# A nanobody against a fatty acid kinase subunit A-like protein

The target is a fatty acid kinase subunit A-like middle domain-containing protein from unclassified Candidatus Omnitrophota.

Target sequence, possibly one domain of the protein: MITKYALEFILHSKDSSPEIIKNSLAEFGNGLVVSLDSTQKENCNYRVSMITEDPTLVFDLCSQLGRIRSVKVQEAVV

Starting nanobody, numbered sequentially along the chain: QVQLVESGGGSVQAGGSLRLSCAASGTTDDILIMGWFRQAPGKEREGVAALFTLFGATYYADSVKGRFTVSLDNAKNTVYLQMNSLKPEDTALYYCAAAESIPKFKLSPEDYDYWGQGTQVTVSA

All structures here, and all verdicts on whether a change strengthens, weakens or maintains binding, are computed predictions rather than measurements.

## CDR1

The first variant carries D30N in the binder's CDR1, where D30 makes no lasting contact with the target. It ranks level with the starting design, which remains the running best. N30 makes no lasting contact either, so trading a charged carboxylate for a neutral amide probably has little to affect.

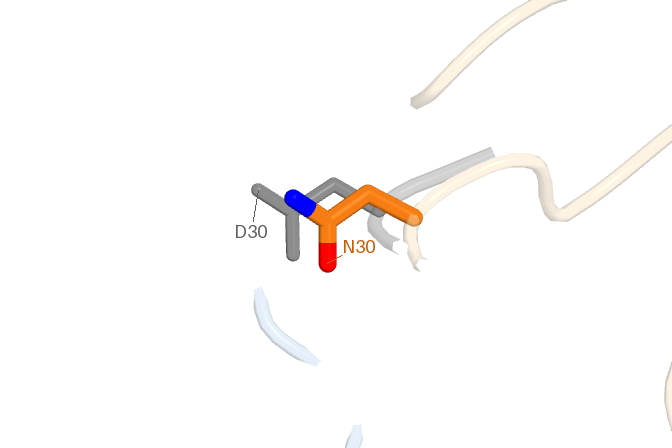
D30N, with no target residue near enough to draw; close-ups show the old side chain in gray, the new in orange and target residues in blue. Dashes in these pictures mark polar contacts in a single prediction; the text goes by what most predictions agree on, which may be fewer bonds.

L32P alters a binder leucine that rests against the target's R69 and V71. This variant ranks lower and is set aside. Its position on the target cannot be predicted with confidence. Proline has a shorter reach than leucine and constrains the backbone, and either property could disturb the fit.

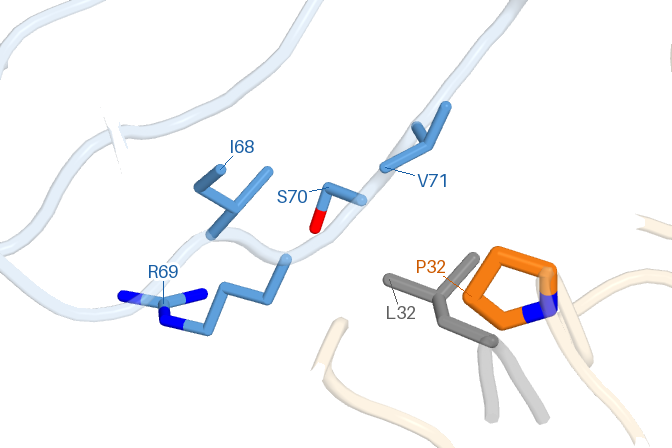
L32P beside target residues I68, R69, S70 and V71.

## CDR3 along the target's helix and strand

The binder's K104 lies against S63 and Q64 of a target helix, and K104Y replaces it with an aromatic residue. The result ranks below the running best. No reliable binding arrangement emerges, but a plausible reading is that a slender, flexible lysine follows this polar surface better than a rigid ring does.

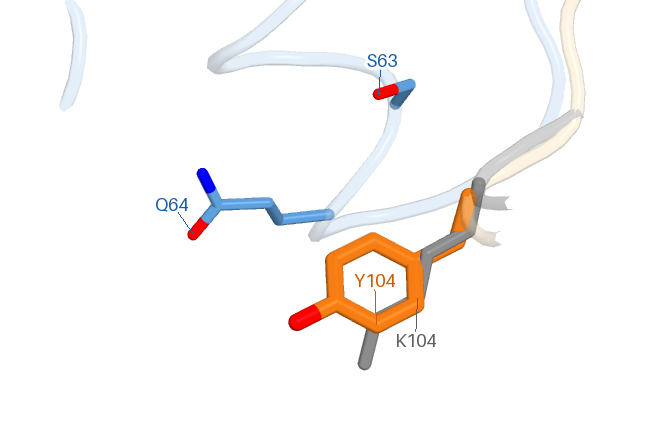
K104Y with target residues S63 and Q64.

Next comes S101D, at a binder serine that touches the target's R67 and forms a hydrogen bond with it. The variant ranks lower, and the model cannot place it confidently. An acid beside an arginine looks attractive, but the binder's D111 already forms a salt bridge with R67. A second carboxylate may repel the first, or simply fit less well than a small hydroxyl.

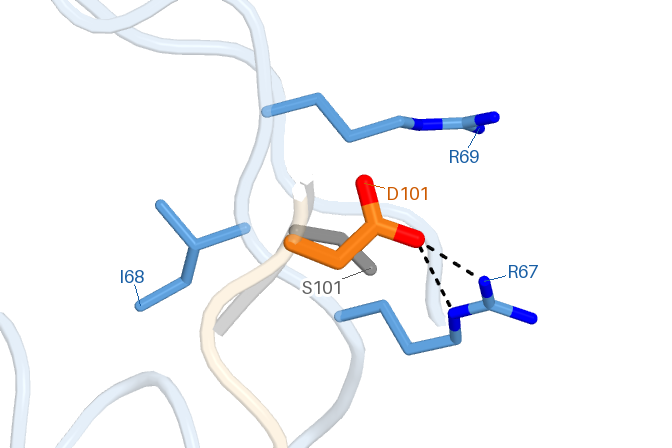
S101D near target residues R67, I68 and R69.

I102M changes a binder residue with a double role: its side chain meets the target's F59 and I68, while its backbone forms a hydrogen bond with the backbone of I68. Methionine ranks far lower. The predicted complex is too uncertain to read. Being hydrophobic is evidently not enough here, perhaps because a long, flexible chain fills the space poorly.

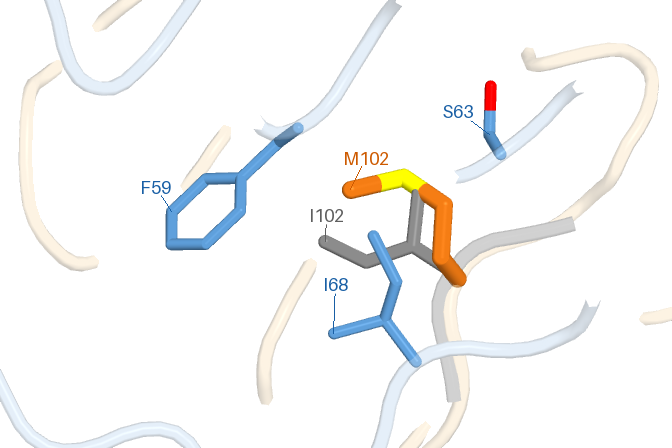
I102M among target residues F59, S63 and I68.

At the same site beside the target's F59 and I68, I102L substitutes an isomer of isoleucine. It ranks about the same as the running best, which keeps I102. Leucine preserves the side-chain contacts and the backbone hydrogen bond, although the binder's L32 loses touch with the target's R69. Taken with methionine, this suggests a preference for a compact, branched hydrophobic residue, with some freedom in where it branches.

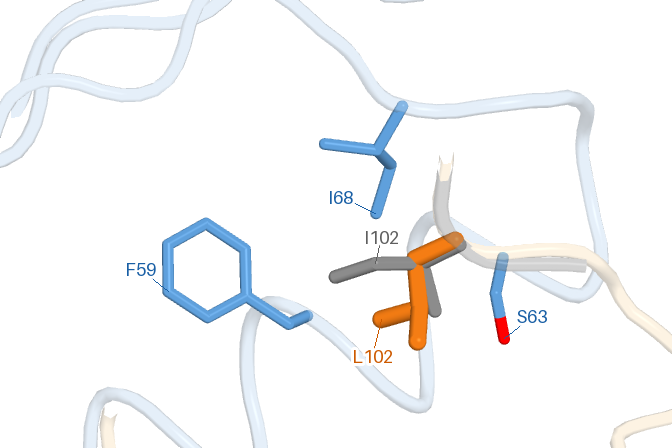
I102L among target residues F59, S63 and I68.

## CDR2 and CDR3 around target F59 and D60

In CDR2, the binder's F55 covers a largely hydrophobic patch formed by the target's Y5, P55, F59 and V73. With F55I, the ranking is essentially unchanged, and the substitution is not adopted. Isoleucine gives up Y5, gains the target's T56 and keeps the rest of the patch. An aromatic ring therefore seems dispensable if another sizeable hydrophobic group takes its place.

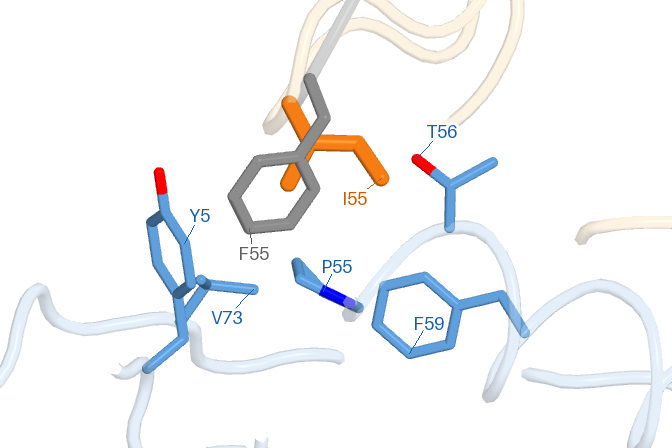
F55I with target residues Y5, P55, T56, F59 and V73.

K106N shortens and neutralizes a CDR3 lysine that forms a salt bridge with the target's D60 and a hydrogen bond with its S63. This variant falls far below the running best. The prediction settles on no dependable complex. Asparagine can form hydrogen bonds, but it probably lacks both the reach and the charge needed to engage D60.

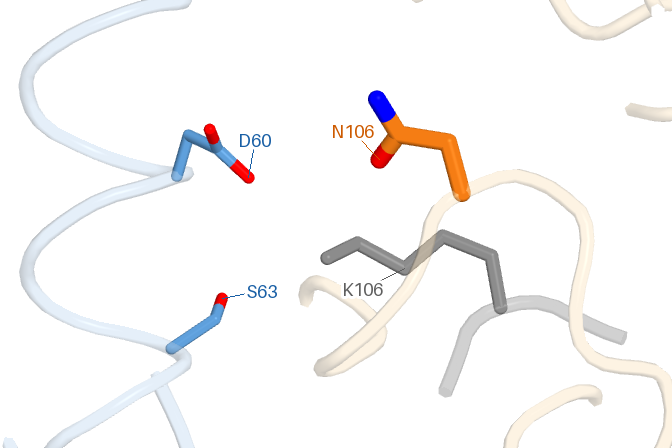
K106N opposite target residues D60 and S63.

The binder's F52, in CDR2, sits against the target's F59, and F52L makes it smaller and aliphatic. The variant ranks far higher and becomes the running best, so L52 is carried forward. Leucine touches the same target residue, which leaves the gain unexplained by contacts alone. One possibility is that it fits more easily in the space beside F59, which the binder's F55 and I102 also approach.

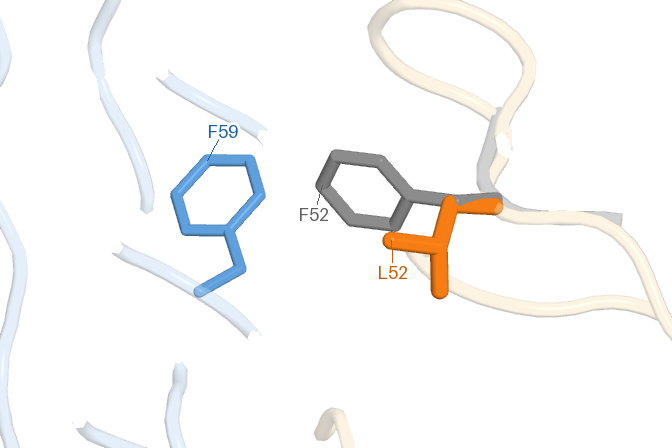
F52L next to the target's F59.

D111V removes the acid from a CDR3 residue that holds the target's R67 through a salt bridge and a backbone hydrogen bond. It ranks on a par with the running best, and D111 stays. Valine loses the salt bridge but retains the backbone bond. This charge pair appears to add little, perhaps because water competes for it or because the remaining contacts hold R67 well enough.

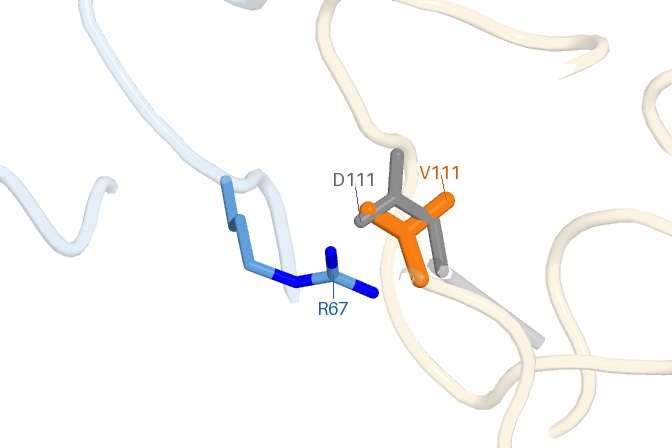
D111V beside the target's R67.

## Hydrophobic contacts of CDR1 and CDR2

L32N puts a polar residue of similar size in place of the binder leucine that contacts the target's R69 and V71. The variant ranks much lower, with no trustworthy placement on the target. An amide is likely a poor partner for valine and the hydrocarbon part of arginine, since it would shed water without gaining good hydrogen bonds in return.

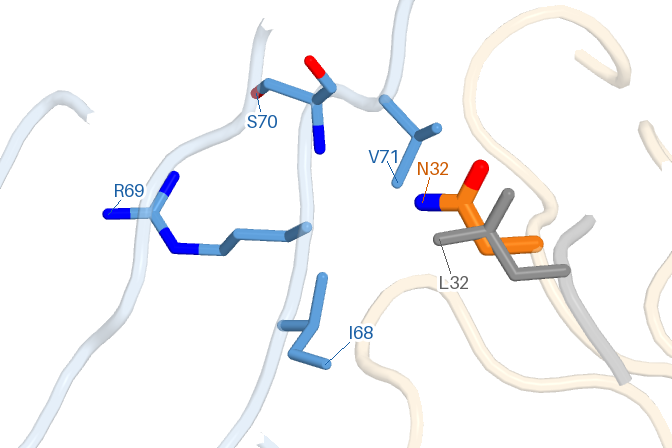
L32N beside target residues I68, R69, S70 and V71.

F55A strips the ring from the binder residue covering the target's Y5, P55, F59 and V73. A large drop in rank follows. Alanine touches only the target's T56 and F59, leaving Y5, P55 and V73 out of reach. Because isoleucine also loses Y5 without penalty, the likely cause is the loss of hydrophobic bulk over P55 and V73.

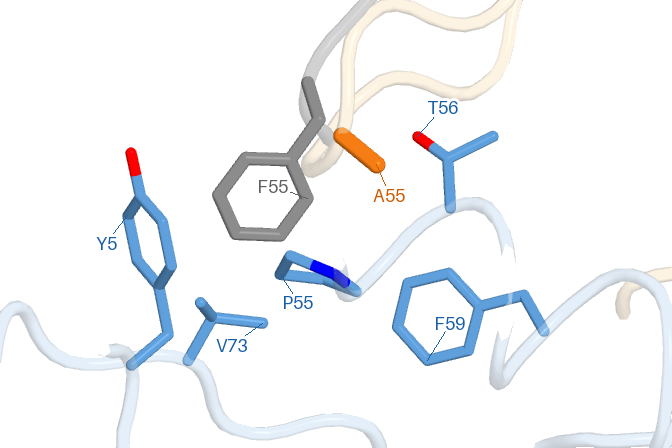
F55A with target residues Y5, P55, T56, F59 and V73.

L32A trims the binder's leucine against target R69 and V71 to a methyl group. It ranks far below the running best, and its binding mode is uncertain. Alanine is nonpolar and places no unusual constraint on the backbone, so missing bulk is the simplest explanation. Together, proline, asparagine and alanine suggest that this position needs both the reach and the hydrophobicity of leucine.

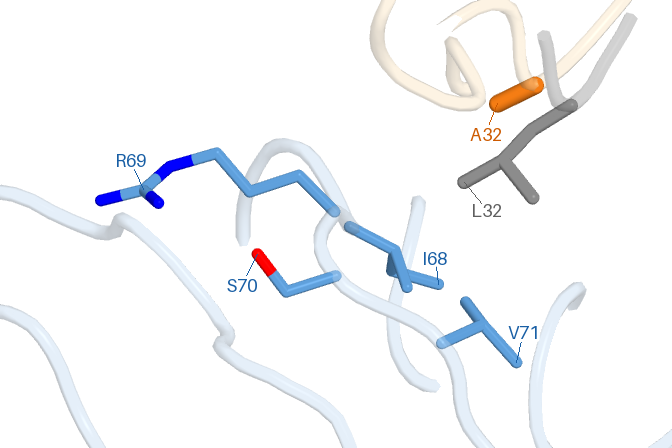
L32A beside target residues I68, R69, S70 and V71.

## CDR3 near target S63 and R67

A99Q lengthens a binder residue in CDR3 that has no persistent contact with the target. The ranking holds steady, so the running best keeps A99. Glutamine only grazes the target's R67, while the contact between binder L52 and target F59 drops out. The position seems to have room for a longer side chain but offers this one little to grip.

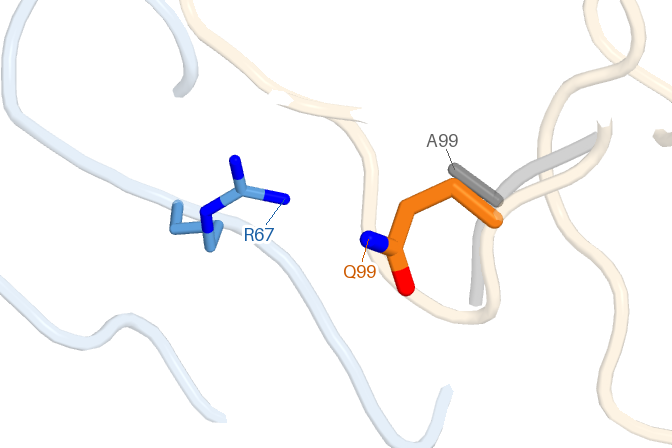
A99Q near the target's R67.

In the running best, the binder's K104 leans on the target's Q64, and K104V exchanges it for a short, branched residue. Valine ranks far lower. It contacts the target's S63 and G66 instead of Q64, so new contacts need not mean a better design. Since tyrosine also ranks lower, lysine's flexible reach or its positive charge may be what matters, though these variants cannot separate the two.

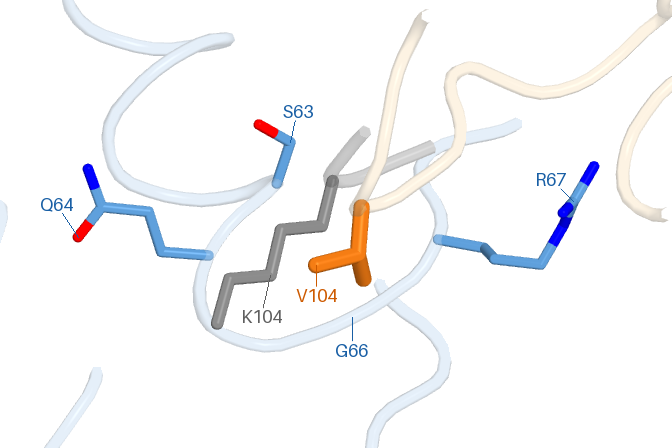
K104V with target residues S63, Q64, G66 and R67.

The neighboring binder residue, P103, makes only glancing contact with the target's S63 and R67. P103F ranks higher and becomes the running best, which now carries F52L/P103F. The phenylalanine lies against R67. An aromatic face suits arginine, offering surface for its hydrocarbon chain and possibly a cation–π interaction with its charged tip. Removing proline's backbone constraint may contribute as well.

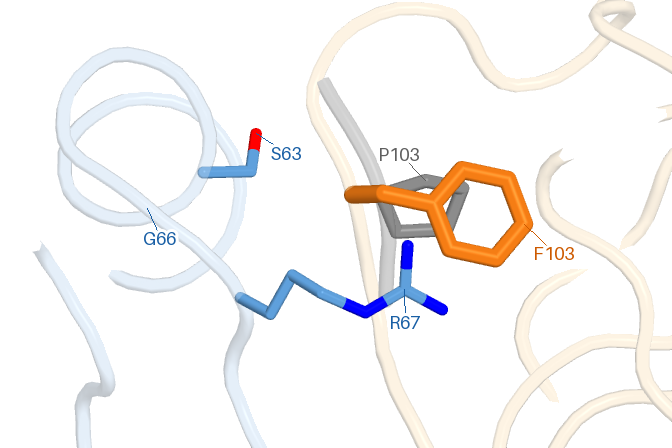
P103F with target residues S63, G66 and R67.

## The partners of target D60

The binder's Y59, in CDR2, forms a hydrogen bond with the target's D60, and Y59N substitutes a shorter polar side chain. This ranks far lower than the running best. Asparagine makes no sustained contact with the target. In addition, binder L52 loses target F59, and binder K106 loses its hydrogen bond to target S63. Tyrosine probably supplies the length to reach D60 and may also help position its neighbors.

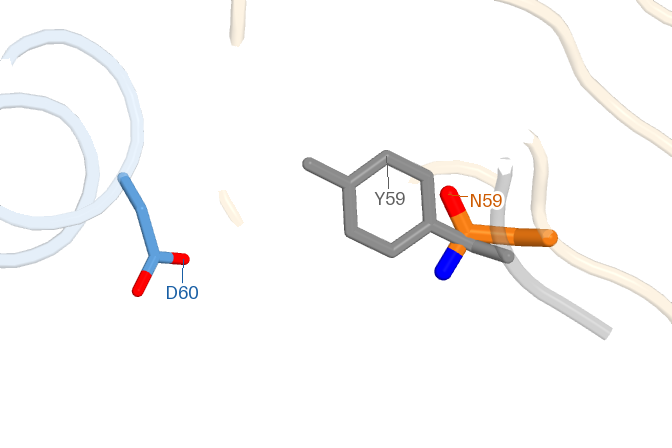
Y59N opposite the target's D60.

K106T places a small hydroxyl-bearing residue where the binder's lysine bridges to target D60 and bonds with target S63. The rank falls steeply, and no convincing complex is predicted. Like asparagine, threonine is polar but short and uncharged, which supports the inference that polarity alone cannot replace this lysine.

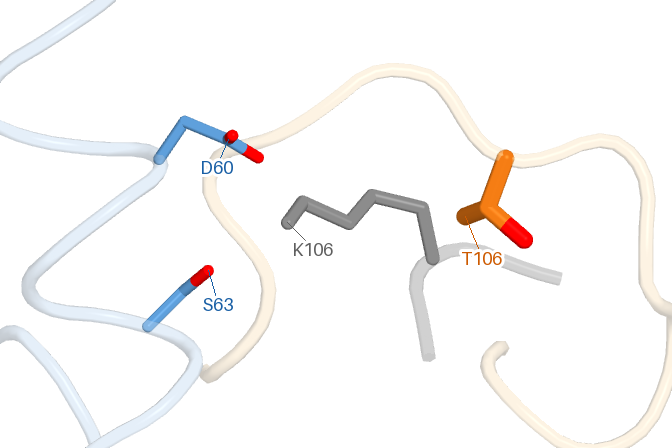
K106T opposite target residues D60 and S63.

K106R exchanges the same lysine, partner to the target's D60 and S63, for another long basic residue. The variant ranks about even with the running best, which retains K106. Arginine keeps both the salt bridge and the hydrogen bond, although binder L52 again loses contact with target F59. Set against asparagine and threonine, this points to a positive charge on a long side chain as the shared requirement.

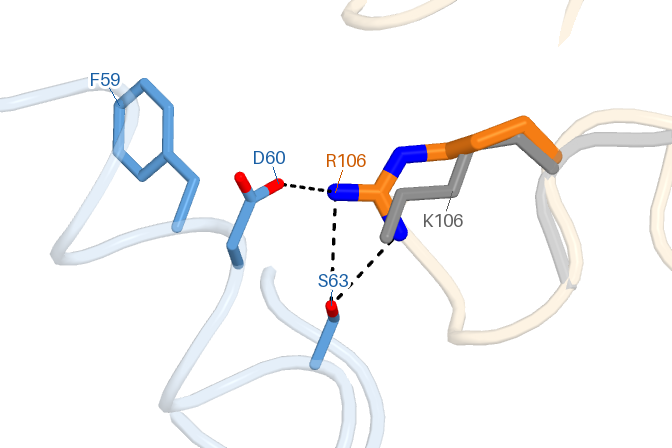
R106 replacing lysine (K106R), with target residues F59, D60 and S63.

## The complete interface

The best design overall is F52L/P103F. It ranks far higher than the starting nanobody, and its interface is predicted with confidence.

Final sequence: QVQLVESGGGSVQAGGSLRLSCAASGTTDDILIMGWFRQAPGKEREGVAALLTLFGATYYADSVKGRFTVSLDNAKNTVYLQMNSLKPEDTALYYCAAAESIFKFKLSPEDYDYWGQGTQVTVSA

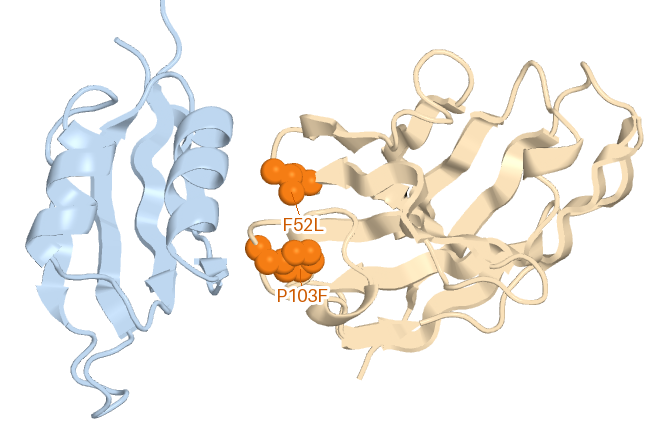
The final complex, with the target in pale blue, the binder in pale orange and the side chains that differ from the start as orange spheres.

The predictions favor a hydrophobic cluster around the target's F59, built from the binder's L52, L54, F55 and I102. Leucine is preferred to phenylalanine at position 52. Position 55 needs bulk, from phenylalanine or isoleucine, and does poorly with alanine. Position 102 accepts isoleucine or leucine, both of which keep the backbone bond to target I68, but methionine is best avoided. Against the target's R69 and V71, binder position 32 favors leucine over smaller or polar residues.

On the target's helix, the predictions favor long side chains. D60 is best met by tyrosine at binder position 59 and lysine or arginine at 106, and short neutral replacements are costly at both. Beside the target's Q64, binder position 104 favors lysine over tyrosine or valine.

Around the target's R67, the favored binder residues are phenylalanine at 103 and serine, rather than aspartate, at 101. The salt bridge from binder D111 appears optional when the backbone hydrogen bond remains, and the substitutions tried at binder positions 30 and 99 make little difference to predicted binding.